# Refining a minibinder against RNA 2',3'-cyclic phosphodiesterase

The target is an RNA 2',3'-cyclic phosphodiesterase from Marinobacter. Its binding site consists mostly of strands and loops, with many arginines among aromatic and small polar residues.

Target sequence: MKSDKLRLFTGIELPETIRQAIPDCQCHLPGARWQTFGQLHLTVNFIGAVSPALAEEIAARVRDTQFAPFSVVLTGAGHFRTRAVWLGVEPEAPLIDLHNQDKAALTALGVTLDNRHYRPHVTLARMASGAQREDIARYVKAFRDFHCAPFDVRQLALFSSTPGVGGSRYEIIARSGEAR

Starting binder, 73 residues in three helices: GKLEELAEEAIYIAMDEMGDVENNEFLFEEVYEAMLELARDEDFSEAEIRKQAEKAVQDYAEEEKEYYEDDDD

In silico complex, binder last:
């Protein structure tokens, strides 16, 4: 059995130097399954499963995206329940602005989007079913001030996701022009 | 079993891409679609996958309720 749809999200391509720095905080957490180099990503809008025809419309719209470039830092550990730990993004405001611009464009194409609050983050680990709240709290406290070098956000990318046991495989299928 | 393992993976995939999800109908659709891909080489019917996705999303919703309600003053 196979879905005919593509699973998509828009996001920020992390520079290789940043991807190489993130492992410095991928430690000291029992039960963590750490995201790999290729799995690290910064989502702007989750789109979900769409037809190939709609995927092409979305790709075209992403290629036309224009925004002023901005600089961010990946910093500050957080968590979702006992299921995941993540690294935050500062400042959030320019990313939230890009998220809202992108959301408007996607909504105009008929994409149904989650309307909850956008919290920019990079997932660091999925937690095993026996993960302890105390271990996660200790981790988040220990890495509250962890940070990478600043980097420029100059493109919006459209990613496809292929679900797999052990995590998704991501490919970039479209990029906007580089902001200057 | 296997189907339950695939549903758990699908929940994590949704969380990886969406973060903490509050809209169960939206979560269900994405979990179901992810499970269809994860089970592509397995011998499960769409009905079995749908039923398991519904259960997984319900369990996720109960987990959310329990997690936040345990923060009593």
């Amino acid at each position: 059995m196979k879905s005919d749809k593509l699973r998509l999200f828009t996001g920020i391509e992390l520079p290789e130097t940043i991807r190489q720095a993130i492992p410095d905080c991928q430690c000291h957490l029992p039960g963590a399954r750490w995201q790999t180099f290729g799995q690290l990503h910064l989502t702007v809008n989750f789109i979900g499963a769409v037809s190939p025809a709609l995927a092409e419309e979305i790709a075209a719209r992403v290629r036309d995206t224009q925004f002023a470039p901005f600089s961010v830092v990946l910093t500050g550990a957080g968590h979702f329940r006992t299921r995941a730990v993540w690294l935050g993004v500062e400042p959030e405001a320019p990313l939230i602005d890009l998220h809202n611009q992108d959301k408007a464009a996607l909504t105009a194409l008929g994409v149904t989007l989650d309307n909850r609050h956008y919290r920019p983050h990079v997932t660091l680990a999925r937690m095993a079913s026996g993960a302890q709240r105390e271990d996660i709290a200790r981790y988040v406290k220990a890495f509250r001030d962890f940070h990478c070098a600043p980097f420029d956000v100059r493109q919006l990318a459209l990613f496809s996701s292929t679900p797999g046991v052990g995590g998704s495989r991501y490919e970039i299928i479209a990029r906007s022009g580089e902001a200057r | 079993g296997k189907l339950e393992e695939l549903a758990e993976e699908a929940i994590y995939i949704a969380m990886d891409e969406m973060g903490d999800v509050e809209n169960n109908e939206f979560l269900f659709e994405e979990v179901y679609e992810a499970m269809l891909e994860l089970a592509r080489d397995e011998d499960f019917s769409e009905a079995e996958i749908r039923k398991q996705a519904e259960k997984a999303v319900q369990d996720y919703a109960e987990e959310e309720k329990e997690y936040y309600e345990d923060d009593d003053d």

All structures and binding effects described here are computed, not measured. Each trial makes substitutions in the baseline, the best binder so far.

## Trial 1: D20E and E37T

The binder's loop residue Asp20 touches target Phe80 and forms a salt bridge with Arg81. In helix 2, Glu37 rests against target Pro163.

Swapped into the baseline, the pair boosts predicted binding and is kept. Thr37 retains the proline contact, while Glu20 trades target Arg81 for Arg119 and a backbone hydrogen bond to Arg116. Its longer reach may help, though neither substitution is tested alone.

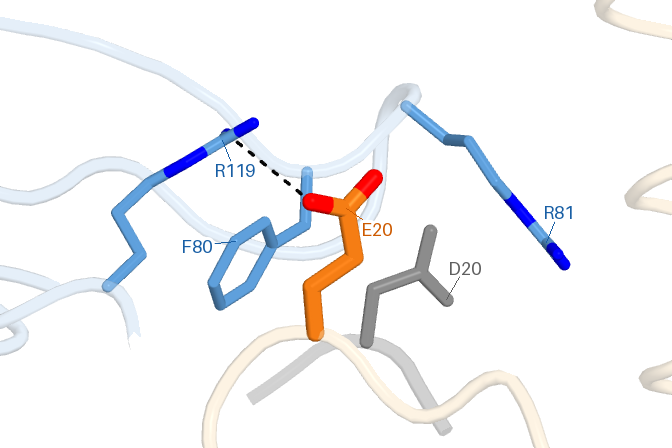
D20E with target Phe80, Arg81 and Arg119, showing the old side chain in gray, the new in orange and the target in blue. In every panel, a dashed line is a polar contact in that particular model; the text goes by what most predictions agree on, which may be fewer bonds.

## Trial 2: I11L, E22F and E30A

Ile11 (helix 1) and Glu22 (loop) graze target Arg83 and Arg116, respectively. Glu30 (helix 2) pairs with target Arg7 and contacts Phe46, Gly48 and Ala49.

This binder is expected to bind far less avidly than the baseline and is dropped. No reliable pose emerges, so contacts cannot identify the cause.

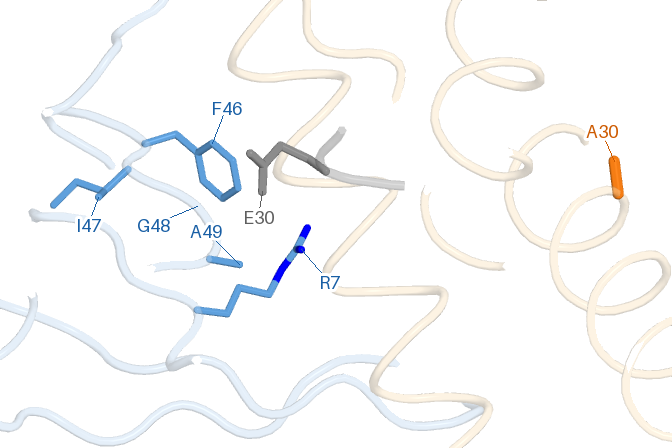
E30A overlaid on the baseline pose, with target Arg7, Phe46 and Ala49.

## Trial 3: E9N and T37Y

In helix 1, Glu9 forms salt bridges with target Arg33 and Arg126 and hydrogen-bonds to the Gly166 and Gly167 backbone. Binder Thr37 touches target Pro163.

Predicted affinity is compromised, so the baseline stands. Tyr37 adds target Thr162, but Asn9 reaches only target Gly164 and Val165. Losing both salt bridges is a plausible cost.

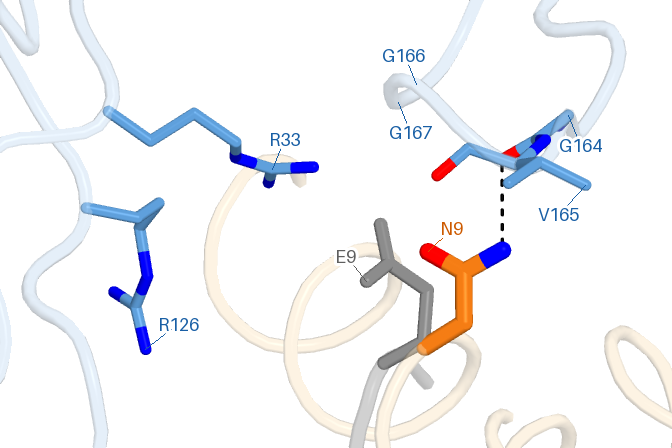
E9N with target Arg33, Arg126 and Gly164 through Gly167.

## Trial 4: E42D, Y60N and D70Q

The binder's loop residue Glu42 has no steady partner. In helix 3, Tyr60 lies against target Arg81 and Arg83, while Asp70 pairs with target Arg133.

Following these substitutions, the target is predicted to be bound about as well as before, and none is kept. Asn60 and Gln70 hydrogen-bond to the same arginines, perhaps offsetting what is lost.

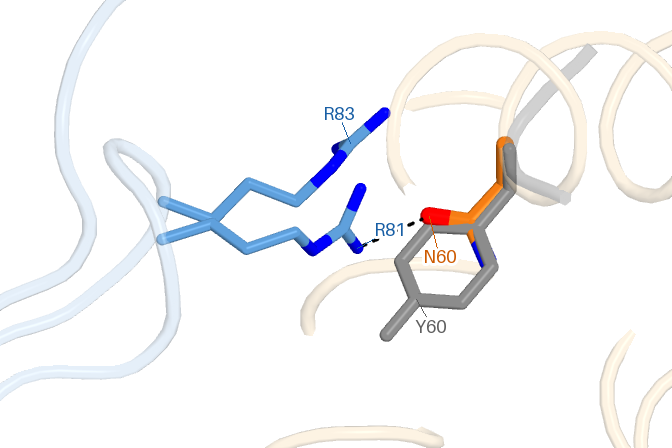
Y60N with target Arg81 and Arg83.

## Trial 5: I13L and D16L

In helix 1, Ile13 touches target Pro163. Binder Asp16 makes a salt bridge with target Arg126 and a backbone hydrogen bond to His41.

Introduced into the baseline, the pair greatly impairs modelled binding and is discarded. Leu13 adds target Gly167, Leu16 keeps only packing against Arg126, and binder Glu9 loses its hydrogen bonds to the target's glycines. The leucines may fit poorly enough to disturb their neighbours.

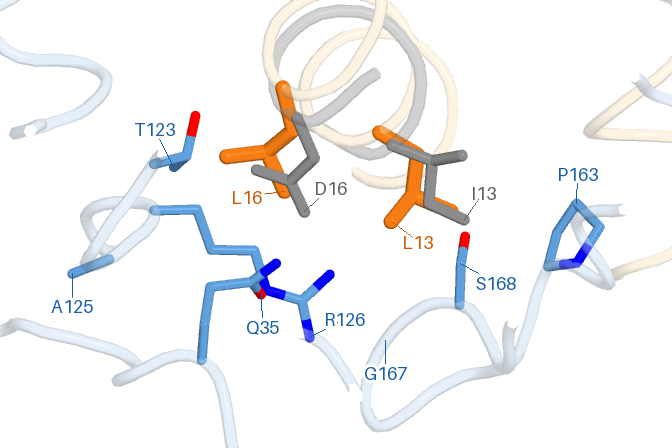
D16L and I13L with target Gln35, Arg126, Pro163 and Gly167.

## Trial 6: E9Q and A39I

Binder Glu9 bridges target Arg33 and Arg126, while Ala39 in helix 2 makes no lasting contact.

The variant is expected to bind much less avidly and is set aside. Its pose is uncertain, leaving the cause open, although neutral glutamine cannot form glutamate's salt bridges.

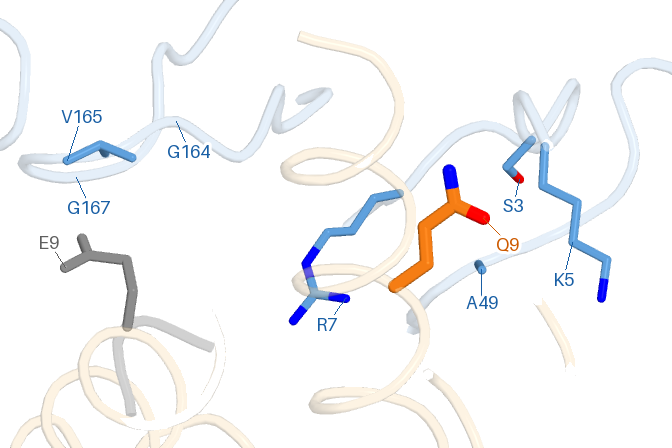
E9Q overlaid on the baseline pose, with target residues including Gly164, Val165 and Gly167.

## Trial 7: F26V and R40K

Phe26 in helix 2 sits against target Phe46 and Asp114. The binder's loop residue Arg40 brushes target Pro163.

Computed affinity falls, and the baseline stays. Neither new residue holds a steady contact, which suggests that valine is too short to replace the aromatic ring.

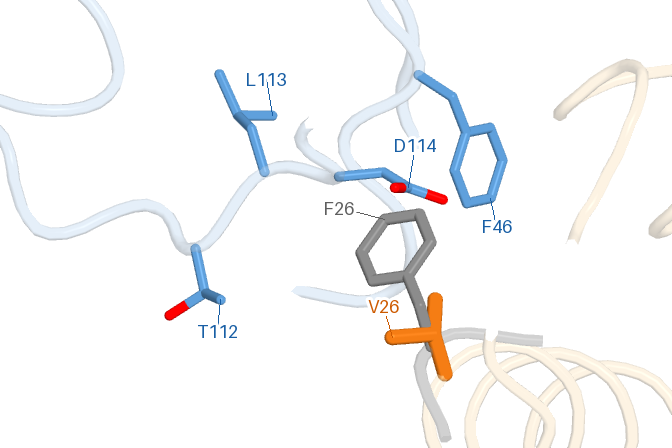
F26V with target Phe46, Leu113 and Asp114.

## Trial 8: Y12Q, A14S and D71E

In helix 1, Tyr12 contacts target Arg83, Arg126 and the Met127 backbone, while Ala14 grazes target Arg7. Asp71 in helix 3 has no regular partner.

Following these substitutions, the target is predicted to be bound better, and all three carry forward. Gln12 gains a hydrogen bond to target Arg33, Ser14 gains one to target Arg7, and Glu71 just reaches target Arg133. Offering oxygen acceptors to arginines probably helps.

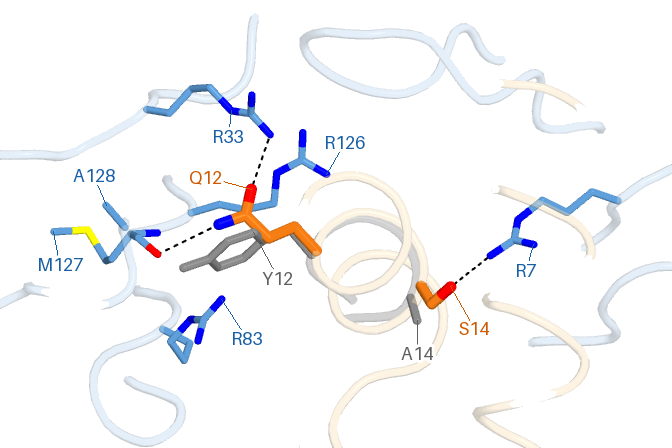
Y12Q and A14S with target Arg7, Arg33, Arg126 and Met127.

## Trial 9: E9G and E20V

Binder Glu9 holds target Arg33 and Arg126, while Glu20 contacts target Phe80 and Arg116.

Placed in the baseline, the pair severely impairs predicted binding and is rejected. Val20 still touches both partners, but Gly9 makes no steady contact. Glycine removes the salt bridges and may also loosen the helix.

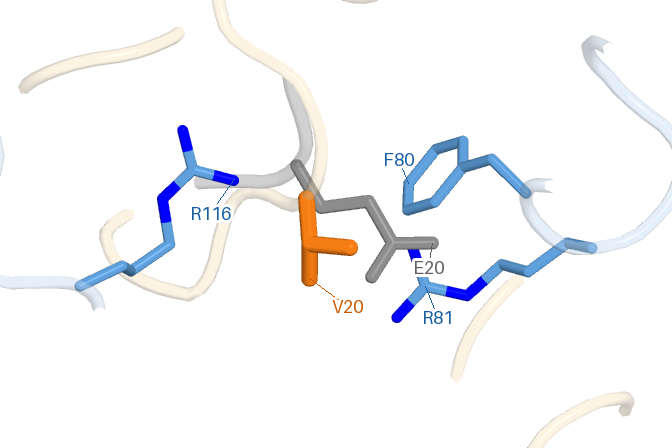
E20V with target Phe80, Arg81 and Arg116.

## Trial 10: M18S, R40W and E71I

Met18 in helix 1 leans on target Phe46. Binder Arg40 skims target Met1 and Lys2, and Glu71 skims target Arg133.

This binder is expected to bind less avidly and is not kept. Ser18 and Trp40 add backbone hydrogen bonds to target Arg116 and Met1, respectively. Target Arg133 loses its touch with position 71 and its hydrogen bond with binder Tyr67. These mixed changes offer no clear explanation.

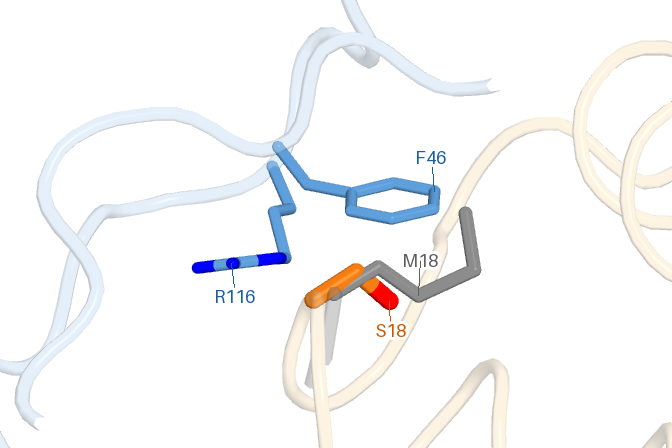
M18S with target Phe46 and Arg116.

## Trial 11: E8P, E33R and E46D

Glu8 (helix 1) and Glu33 (helix 2) form salt bridges with target Arg83 and Lys5, respectively. Glu46 (helix 3) touches target Met1.

Predicted affinity is badly compromised, so the baseline remains. Without a dependable pose, causes are conjecture: proline could break the helix, and arginine could repel Lys5.

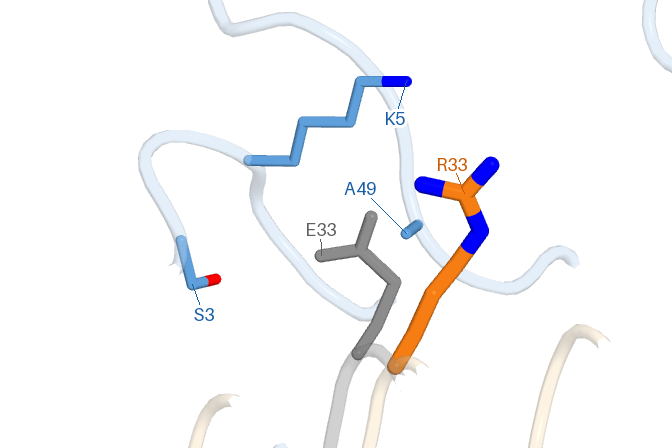
E33R with target Ser3, Lys5 and Ala49.

## Trial 12: D16A and D70E

Binder Asp16 pairs with target Arg126 and hydrogen-bonds to Gln35, Thr123 and His41. Binder Asp70 now only grazes target Arg133.

Following both substitutions, the target is predicted to be bound far better, making this the baseline. Ala16 gives up the salt bridge but keeps the backbone bond to His41 and packing against Arg126. Glu70 forms a salt bridge with Arg133. Considering the earlier leucine, position 16 may favor smallness over charge, though Glu70 could account for the gain.

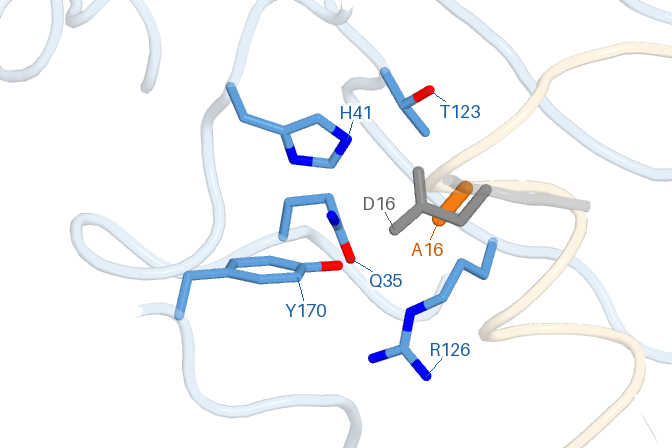
D16A with target Gln35, His41, Thr123 and Arg126.

## Trial 13: E30R, F44L and E64D

Binder Glu30 pairs with target Arg7, Phe44 (loop) has no steady partner, and Glu64 (helix 3) touches target Arg81.

Swapped into the baseline, the set sharply impairs modelled binding and is dropped. The binder docks differently, with Arg30 near target Arg83, and Asp64 paired with target Arg81 and Arg83. Repulsion from Arg7 may disfavor the original pose.

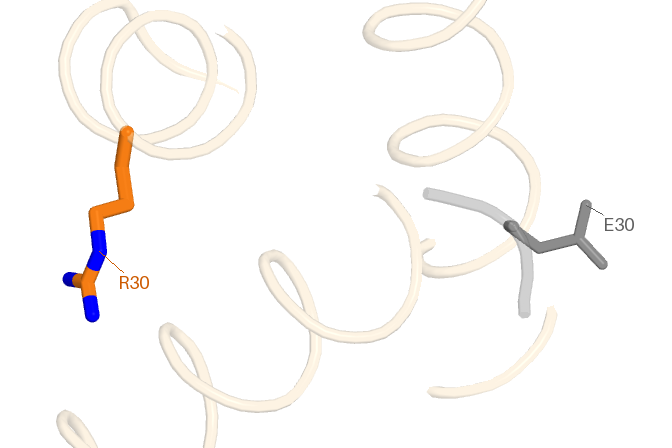
E30R with the baseline overlaid on the new pose and no target residue within drawing range.

## Trial 14: R40M and E63R

Binder Arg40 brushes target Pro163. In helix 3, Glu63 pairs with target Arg83 and hydrogen-bonds to Ser129.

The variant is expected to bind far less avidly and is discarded. Met40 only grazes target Lys2, while Arg63 sits close to Arg83, probably turning attraction into repulsion.

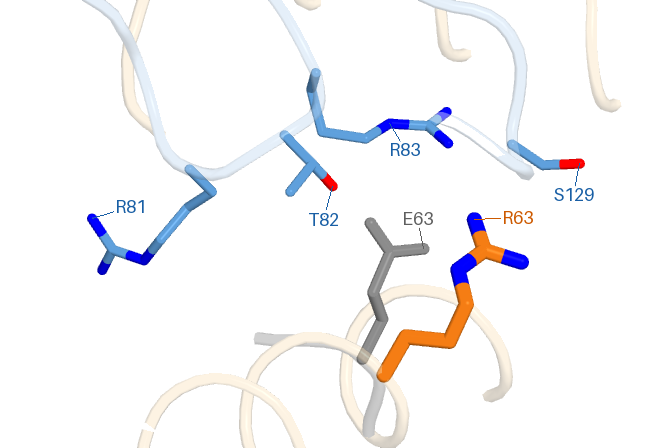
E63R with target Arg81, Arg83 and Ser129.

## Trial 15: M18A, E30A and Y60F

Binder Met18 and Glu30 both touch target Phe46, and Glu30 pairs with target Arg7. Binder Tyr60 lies against target Arg81 and hydrogen-bonds to it.

Predicted affinity is improved, and all three are kept. Both alanines still touch Phe46, and Ala30 retains a backbone hydrogen bond to Arg7. Phe60 nestles against target Phe80, Arg81 and Arg83. Better packing may outweigh the lost salt bridge. E30A also appears in trial 2, so that loss probably reflects its companions or the earlier baseline.

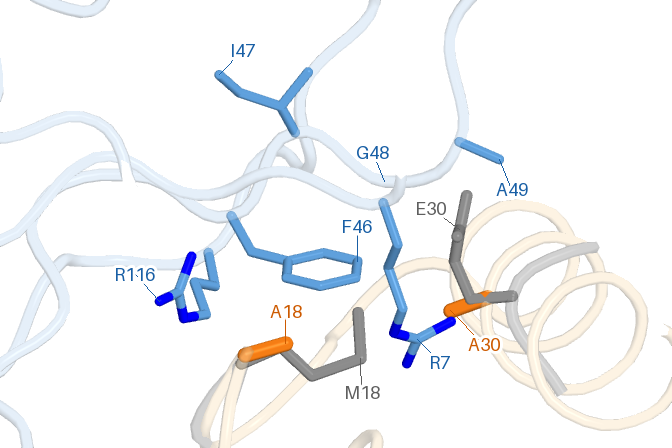
E30A and M18A with target Arg7, Phe46, Ala49 and Arg116.

## The resulting binder

Trial 15 gives the best design, predicted to bind far better than the start. It carries Y12Q, A14S, D16A, M18A, D20E, E30A, E37T, Y60F, D70E and D71E.

Final sequence: GKLEELAEEAIQISMAEAGEVENNEFLFEAVYEAMLTLARDEDFSEAEIRKQAEKAVQDFAEEEKEYYEEEDD

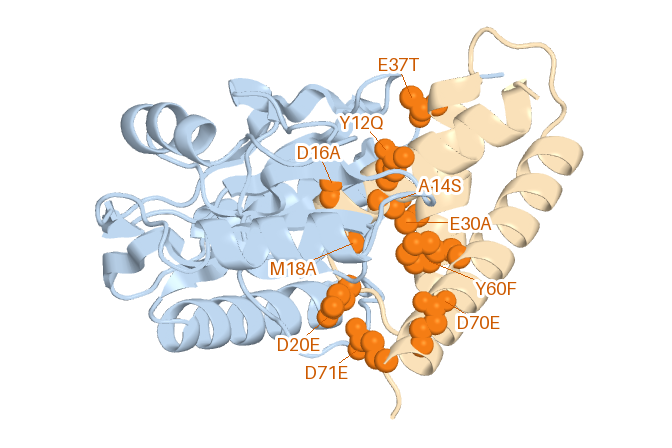
The final complex, with the target pale blue, the binder pale orange and substituted side chains as orange spheres.

## What this target wants

Because substitutions always come in groups, each preference is an inference. The predictions favor acids facing the target's basic residues, particularly binder Glu9 and Glu63, supported by Glu8, Glu33 and Glu70. Binder Glu17, never varied, pairs with target Arg7 amid several hydrogen bonds.

Elsewhere on the binder, they favor hydrogen-bond acceptors at 12 and 14, small side chains at 16, 18 and 30, and phenylalanines at 26 and 60, beside target Phe46 and Phe80. Some salt bridges, including those at 16 and 30, appear dispensable.

The predictions disfavor designs with a neutral residue at 9, arginine at 30, 33 or 63, leucines at 13 and 16 together, valine at 26, or proline at 8.